Researcher: How does a small protein grip a surface where hydrophobic side chains lie beside an acidic group and exposed backbone? That is the problem at this site on the HigA family addiction module antidote protein from Pelistega suis.

The target sequence is: MLMHNPPPPCDILREDVLPGLNMTVTEFARHLGYSREAMSRTLHGRTPITAQMAWRLEQAGISTAEMWLNLQMKYDLWQLKYQKSDVNIQPIKMLELA

The starting minibinder, of 68 residues, is: SFDEKLKELWDKAKELIEKGAPESEIKRLIEDFAEKHKDVSEELRKKLNFVVVNIILFMYEHGYNPNQ

Here is the predicted structure of the unmutated complex.
């Protein structure tokens, strides 16, 4: 079944990972080498999970960096796909490549 | 050892997830393991929790939505 409106990765961190590990935001941030404020911005979706953060999550044993980045990418693209756009982009049709 | 049992739990969960088993079957696997080992030390309980978090993340990667 195709998932509509996939969850933001920040919600997974905040709602599944931190509670499952029984860690506070401050403890989680310290473990990954971030300030509490920087971590809070990511956990509340104000900043995306970056490649650096995804890498540190993997180093901590919390899934793989690829998993986190793929979830973030799928969420971002899904949001754009269903977002009304003021710009109409036409294909550049030099050669159809499949 | 408990580490070996945790690796077996992980491997079994991955197998179920990869073949598209119902979410309830995956949850039952976790719940049965947790009940069987409910009396382990706090240190071992933390290891179990860590494995469970990773199972949940693998479920998300494979299109499940276990908690939203």
């Amino acid at each position: 079944m195709l998932m509509h409106n996939p969850p933001p990765p920040c919600d997974i961190l905040r709602e599944d990972v931190l509670p499952g590990l029984n860690m506070t935001v401050t403890e989680f941030a310290r473990h990954l080498g971030y300030s509490r404020e920087a971590m809070s911005r990511t956990l509340h979706g104000r900043t995306p999970i970056t490649a650096q953060m995804a890498w540190r999550l993997e180093q901590a044993g919390i899934s793989t960096a690829e998993m986190w980045l793929n979830l973030q990418m799928k969420y971002d693209l899904w949001q754009l796909k269903y977002q009304k756009s003021d710009v109409n982009i036409q294909p550049i049709k030099m050669l159809e490549l499949a | 050892s408990f580490d070996e049992k945790l690796k077996e739990l992980w491997d079994k969960a991955k197998e179920l997830i990869e073949k598209g088993a119902p979410e309830s079957e995956i949850k039952r696997l976790i719940e049965d393991f947790a009940e069987k080992h409910k009396d382990v030390s706090e240190e071992l309980r933390k290891k179990l929790n860590f494995v469970v978090v990773n199972i949940i993340l693998f479920m998300y990667e494979h299109g499940y939505n276990p908690n939203q």

Modeller: Every structure and outcome here is computed, so treat each as a plausible prediction that no measurement has checked. The binder docks through its third helix. Its Leu57 sits among target Val17, Ile62, Ser63, Met67 and Trp68, and its Val53 lies against target Val17, Gly20 and Leu21. Binder Asn54 hydrogen-bonds to the target backbone at Gly61 and Ser63, and binder Tyr60 to target Asp16. Each variant is compared with the incumbent, the best design so far.

Researcher: What does p.Asn65Asp do? That binder loop residue only grazes target Pro7.

Modeller: Predicted binding is unchanged, and the starting design stays. Aspartate grazes the same proline, probably too lightly to matter.

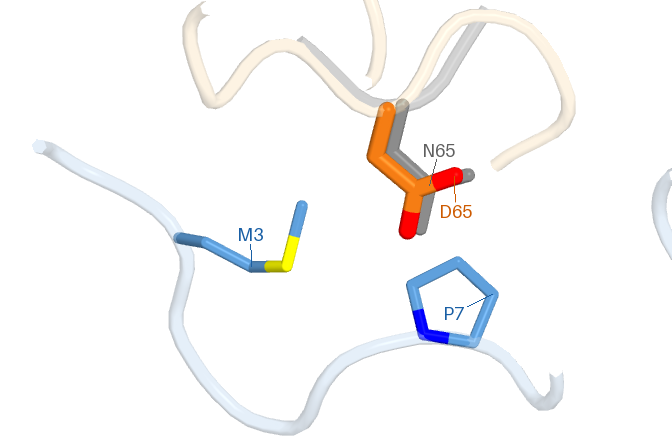
Binder p.Asn65Asp near target Met3 and Pro7, with the old side chain gray, the new one orange and target residues blue. The close-ups each come from a single predicted structure, whose polar contacts are dashed; the text goes by what most predictions agree on, which may be fewer bonds.

Researcher: And p.Glu61Asp, in the third helix, where the glutamate rests against target Met67?

Modeller: It is level with the incumbent by the score and is not kept. The shorter acid still reaches target Met67, so losing one methylene seems tolerable.

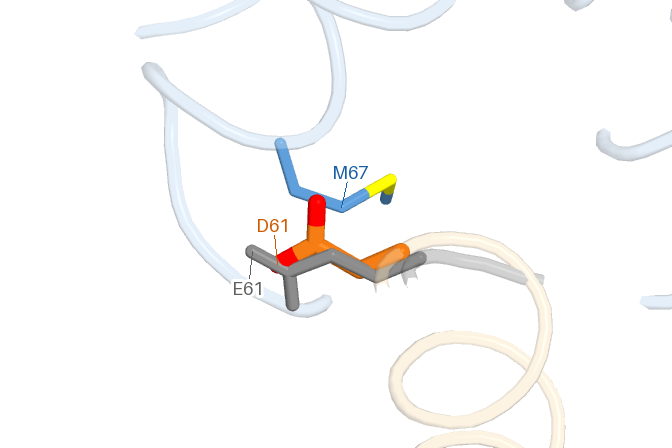
Binder p.Glu61Asp beside target Met67.

Researcher: What about p.Glu42Asp with p.Asn65Asp? Binder Glu42 has no stable target contact, and Asn65 brushes target Pro7.

Modeller: Predicted binding is about the same, so neither is carried forward. Neither aspartate holds a target contact, which fits peripheral positions.

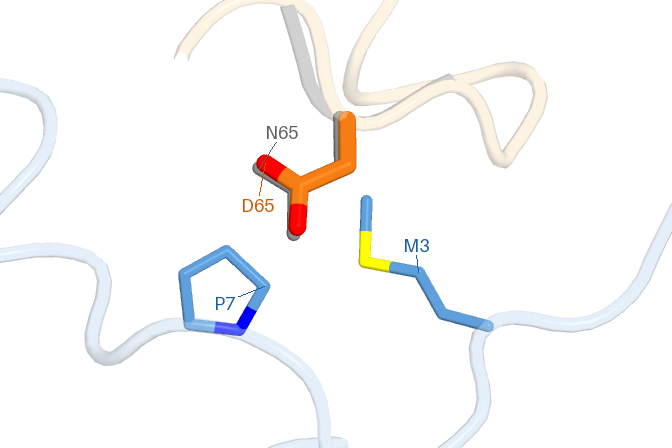
Binder p.Asn65Asp with target Met3 and Pro7.

Researcher: Suppose p.Glu61Ile replaces the acid touching target Met67 with a hydrophobic residue.

Modeller: Predicted binding is greatly reduced, and the binder has no reliable placement. Isoleucine might seem a natural partner for methionine, but given that aspartate is tolerated, this position may need polarity or charge, or may dislike branching near the backbone.

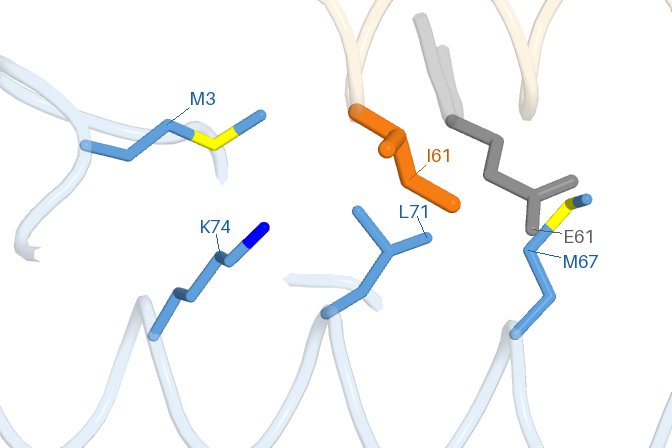
Binder p.Glu61Ile with target Met3, Met67, Leu71 and Lys74.

Researcher: Take p.Val53Ala, p.Ile56Met, p.Tyr60Met and p.Asn67Lys together. The valine touches target Val17, Gly20 and Leu21. The other three meet target Asp16, with the tyrosine also reaching target Pro7 and Ile12.

Modeller: This is a far poorer predicted binder, with no trustworthy docked structure. Alanine offers less hydrophobic surface, and methionine lacks tyrosine's hydroxyl. Either could contribute, but the four mutations cannot be separated.

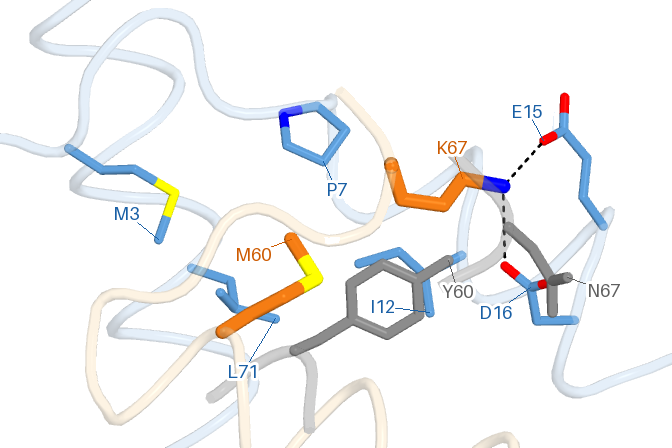
Binder p.Tyr60Met and p.Asn67Lys with target Pro7, Ile12, Glu15 and Asp16.

Researcher: How does p.Gly63Phe fare? That loop glycine has a glancing contact with target Met3.

Modeller: Predicted binding is weaker. The phenylalanine finds no lasting partner. Binder Tyr64 gains contacts with target Pro6, Pro7 and Leu71, while binder Tyr60 loses its packing against target Asp16. Glycine may permit a loop shape that the bulkier residue disturbs.

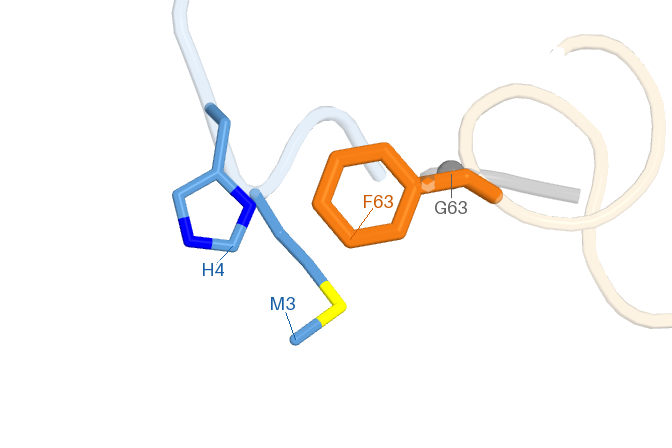
Binder p.Gly63Phe near target Met3 and His4.

Researcher: Consider p.Asn49Phe, p.Leu57His, p.Glu61Trp and p.Asn65Phe. The asparagines skim target Gly20 and Pro7 respectively, the leucine fills the patch around target Trp68, and the glutamate meets target Met67.

Modeller: The variant is far inferior by the score, and its docking is uncertain. Polar histidine in a hydrophobic patch is one plausible cause, and bulky tryptophan replacing an acid is another. Neither is isolated here.

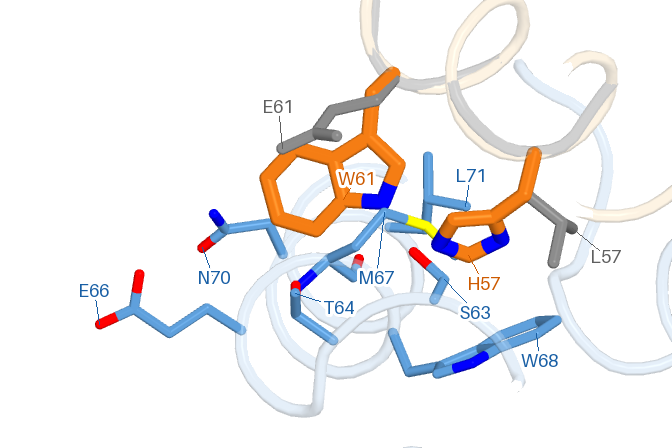
Binder p.Leu57His and p.Glu61Trp, overlaid on the incumbent's pose, with target Ser63, Met67, Trp68 and Leu71.

Researcher: What of p.Leu57Met alone? The leucine contacts target Val17, Ile62, Ser63, Met67 and Trp68.

Modeller: Predicted binding is reduced. Methionine keeps target Ser63 and Trp68 and reaches Ile12, but gives up Val17, Ile62 and Met67. Hydrophobicity alone appears insufficient: leucine's forked end probably fills this space better than a flexible, unbranched chain.

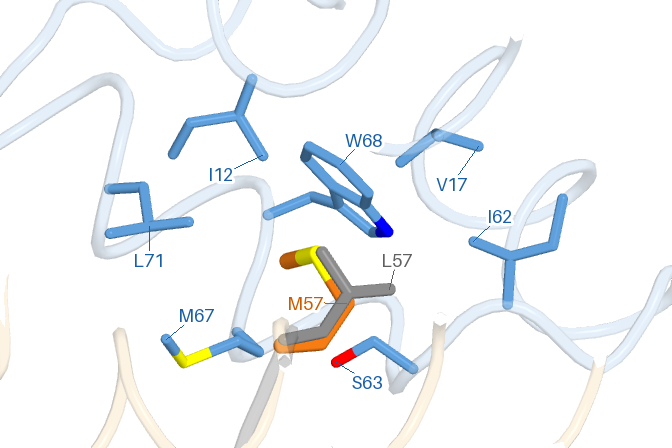
Binder p.Leu57Met among target Ile12, Val17, Ile62, Ser63, Met67 and Trp68.

Researcher: Now p.Glu31Ala, p.Ala34Gln, p.Glu43Lys and p.Asn67His. The first three, in the second and third helices, lack stable target contacts, while the loop asparagine rests on target Asp16.

Modeller: Predicted binding is improved, and all four enter the new incumbent. The histidine has no steady partner in this structure, but binder Phe50 gains a contact with target Leu21. That may help, as may removing two negative charges, though no single mutation can take the credit.

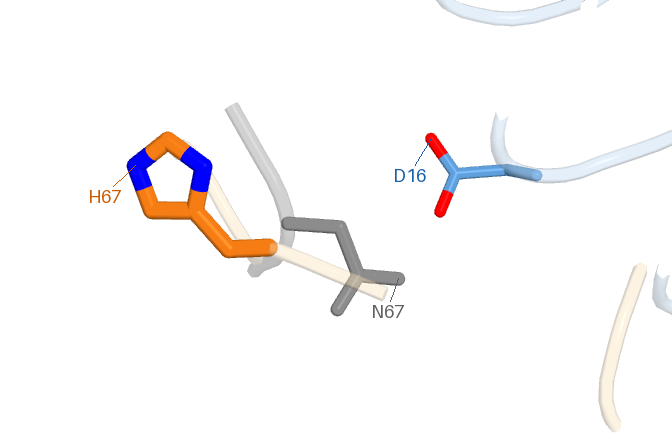
Binder p.Asn67His beside target Asp16.

Researcher: On that background, what does p.Phe50Leu do? The ring, on the third helix, lies against target Leu21 and Gly61.

Modeller: It gives a better predicted binder, which becomes the incumbent. The leucine retains only target Leu21, so the contacts alone do not explain the gain. A smaller aliphatic side chain may let the helix settle more comfortably.

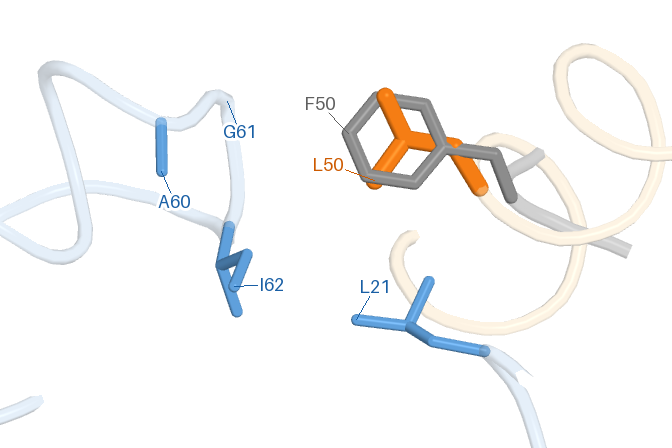
Binder p.Phe50Leu with target Leu21, Ala60, Gly61 and Ile62.

Researcher: And p.Glu15Gly, p.Ala31Glu, p.Asp39Gly and p.Ser41Pro? These binder positions, in the first two helices and a loop, have no persistent target contact.

Modeller: Predicted binding is unchanged, and the incumbent stands. The replacements make no stable contacts either. Since glutamate returns at binder position 31, alanine there seems inessential to the earlier gain.

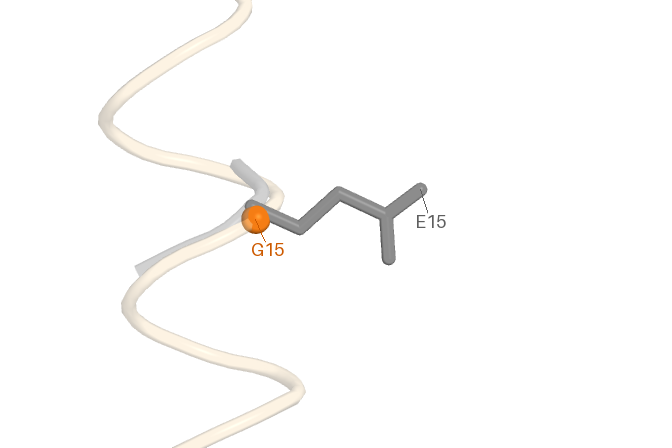
Binder p.Glu15Gly, with no target residue close enough to draw.

Researcher: What follows from p.Leu50Tyr, p.Leu57Phe, p.Tyr60Asp and p.Gln68Arg? Binder Leu50 touches target Leu21, and binder Leu57 occupies the hydrophobic patch. The tyrosine rests on target Pro7 and Ile12 and hydrogen-bonds to Asp16, while the terminal glutamine has no lasting partner.

Modeller: Predicted binding is much weaker, and no dependable complex emerges. Aromatic rings may crowd the spaces that the leucines fit, and aspartate at binder position 60 would bring a negative charge close to target Asp16. Both are inferences, since all four mutations arrive together.

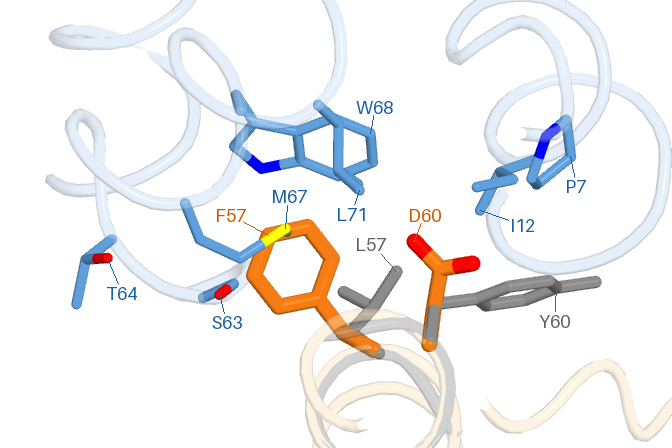
Binder p.Leu57Phe and p.Tyr60Asp, overlaid on the incumbent's pose, with target Pro7, Ile12, Ser63, Met67 and Trp68.

Researcher: What happens with p.Asn49Arg and p.Asn65Asp? Binder Asn49 skims target Gly20 and Leu21, while binder Asn65 now has no regular partner.

Modeller: The variant roughly ties with the incumbent by the score and is not adopted. Arginine lies along target Gly20, Leu21 and Asn22, and the aspartate stays unengaged. The cost of ordering a long, flexible side chain may cancel the added contact.

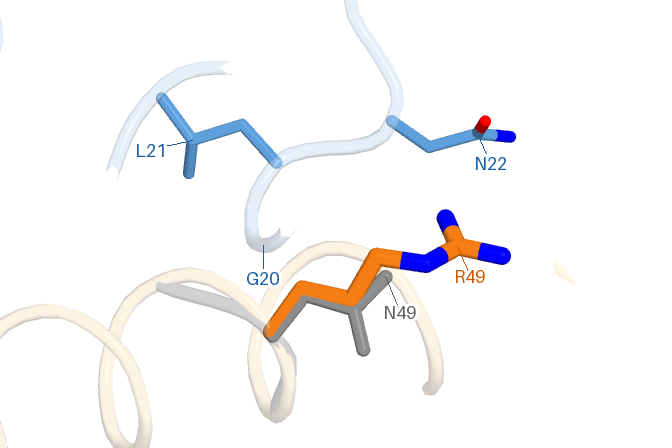
Binder p.Asn49Arg with target Gly20, Leu21 and Asn22.

Researcher: How about p.Asn49Ser, p.Leu50His, p.Leu57Ile and p.Gln68Leu? The asparagine brushes target Gly20 and Leu21, the leucines meet target Leu21 and the patch around Trp68 respectively, and the glutamine holds no target contact.

Modeller: Predicted binding falls sharply, leaving the placement too uncertain to assign contacts. Isoleucine has the same atoms as leucine but branches closer to the backbone, so it may fill the patch less well. Histidine also puts a polar ring where a hydrophobic side chain meets target Leu21. The share of each mutation is unknown.

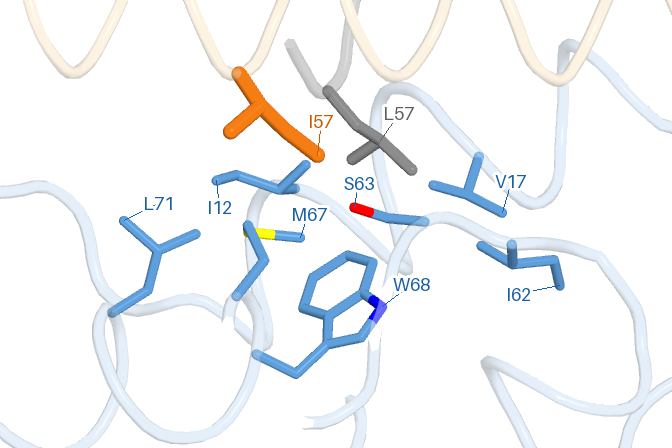
Binder p.Leu57Ile among target Ile12, Val17, Ile62, Ser63, Met67 and Trp68.

Researcher: What does p.Val53Leu do alongside p.Glu61Asp? The valine sits against target Val17, Gly20 and Leu21, and the glutamate against target Met67.

Modeller: The pair makes a far poorer predicted binder. The new leucine keeps target Val17 and Leu21 but trades Gly20 for Asp16, and the aspartate still meets target Met67. Elsewhere, binder Leu50, Ile56 and Leu57 lose their contacts with target Leu21, Asp16 and Val17 respectively. The longer side chain may prop the helix away from the surface. Because p.Glu61Asp alone is neutral on the starting design, p.Val53Leu is the likelier cause, though the background differs.

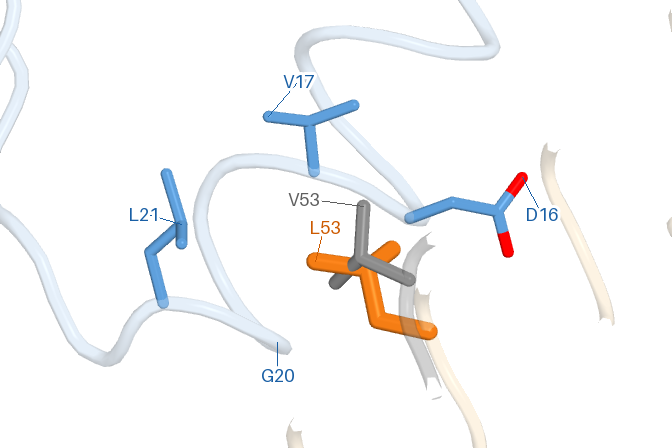
Binder p.Val53Leu with target Asp16, Val17, Gly20 and Leu21.

Researcher: And p.Asn65Asp by itself on this incumbent, where the loop asparagine has no stable target contact?

Modeller: Predicted binding is unchanged, so the mutation is not retained. Aspartate finds no partner either, and the extra charge seems to matter little here.

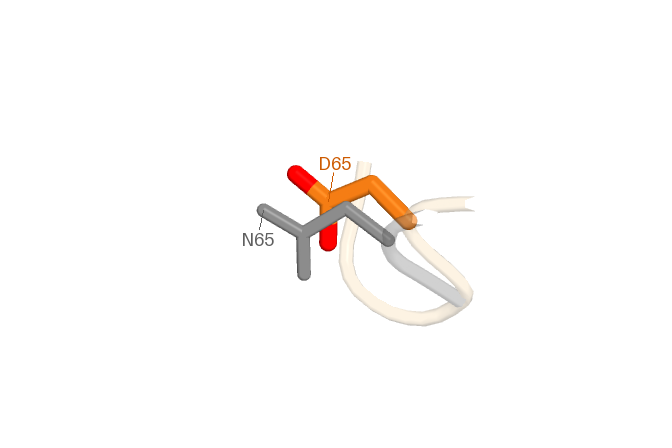
Binder p.Asn65Asp, with no target residue near enough to show.

Researcher: What if p.Tyr64Ile accompanies p.Asn65Asp? Neither of those binder loop residues has a persistent contact with the target.

Modeller: That variant is superior by the score, and both mutations join the incumbent. Neither new side chain engages the target steadily, and binder His67 loses a contact with target Glu15, so the contacts offer no explanation. Since p.Asn65Asp alone is neutral on the same background, the gain probably comes from the isoleucine or from the pairing, perhaps through the shape of the loop.

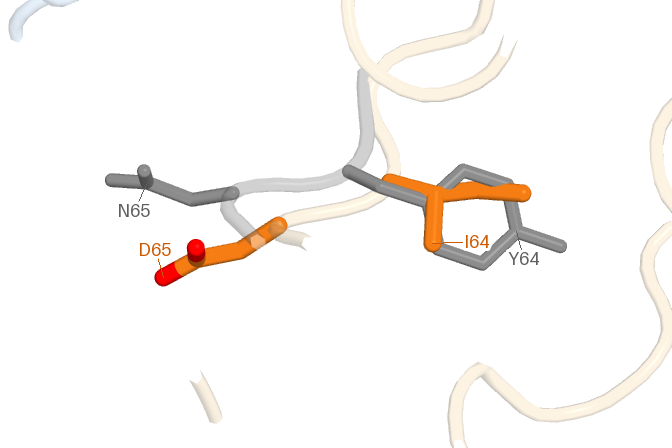
Binder p.Tyr64Ile and p.Asn65Asp, with no target residue close enough to draw.

Researcher: Consider p.Asn49His, p.Val53Tyr, p.Leu57Ile and p.Tyr60Glu, all in the third helix. The asparagine grazes target Gly20 and Leu21, and the valine rests on those and Val17. The leucine fills the patch around target Trp68, and the tyrosine meets target Pro7, Ile12 and Asp16.

Modeller: Predicted binding is greatly reduced, with no reliable docking, and the incumbent stays. Tyrosine may be too large for the valine's space, isoleucine may be a poor match for the patch, and glutamate may repel target Asp16. This variant cannot distinguish those possibilities.

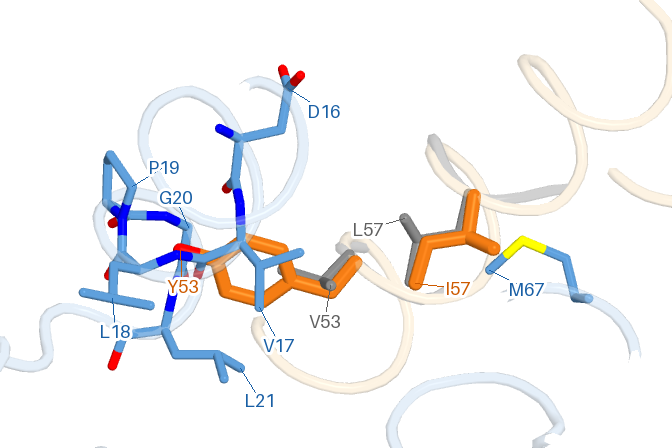
Binder p.Leu57Ile and p.Val53Tyr, overlaid on the incumbent's pose, with target Asp16, Val17, Gly20, Leu21 and Met67.

Researcher: Which design is best overall?

Modeller: The one carrying p.Glu31Ala, p.Ala34Gln, p.Glu43Lys, p.Phe50Leu, p.Tyr64Ile, p.Asn65Asp and p.Asn67His. It is a far better predicted binder than the starting design, and its interface is modelled with confidence. In this structure binder His67 rests against target Asp16 and hydrogen-bonds to it, although that contact is not steady when the histidine first appears.

Its sequence is: SFDEKLKELWDKAKELIEKGAPESEIKRLIADFQEKHKDVSEKLRKKLNLVVVNIILFMYEHGIDPHQ

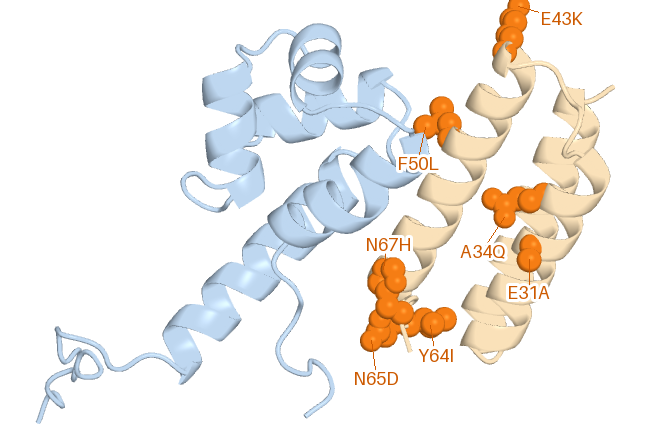
The whole final complex, with the target pale blue, the binder pale orange and side chains that differ from the start as orange spheres.

Researcher: So what does this target want from a binder?

Modeller: The predictions favor a helix with closely fitted aliphatic side chains: binder Leu57 in the patch formed by target Val17, Ile62, Ser63, Met67 and Trp68, compact binder Val53 over target Val17, Gly20 and Leu21, and leucine in preference to phenylalanine at binder position 50.

Polar contacts flank that core. Binder Asn54 hydrogen-bonds to the target backbone, although no variant tests it. Binder Tyr60 offers both a ring for target Pro7 and Ile12 and a hydrogen bond for target Asp16, which binder Ile56 and His67 also touch. Beside target Met67, the predictions favor an acid over isoleucine at binder position 61.

They disfavor methionine at binder position 57 and phenylalanine in place of binder Gly63. On the less direct evidence of combined mutations, they also disfavor resizing binder Val53, putting a ring or isoleucine at binder position 57, and replacing binder Tyr60 with an acid next to target Asp16.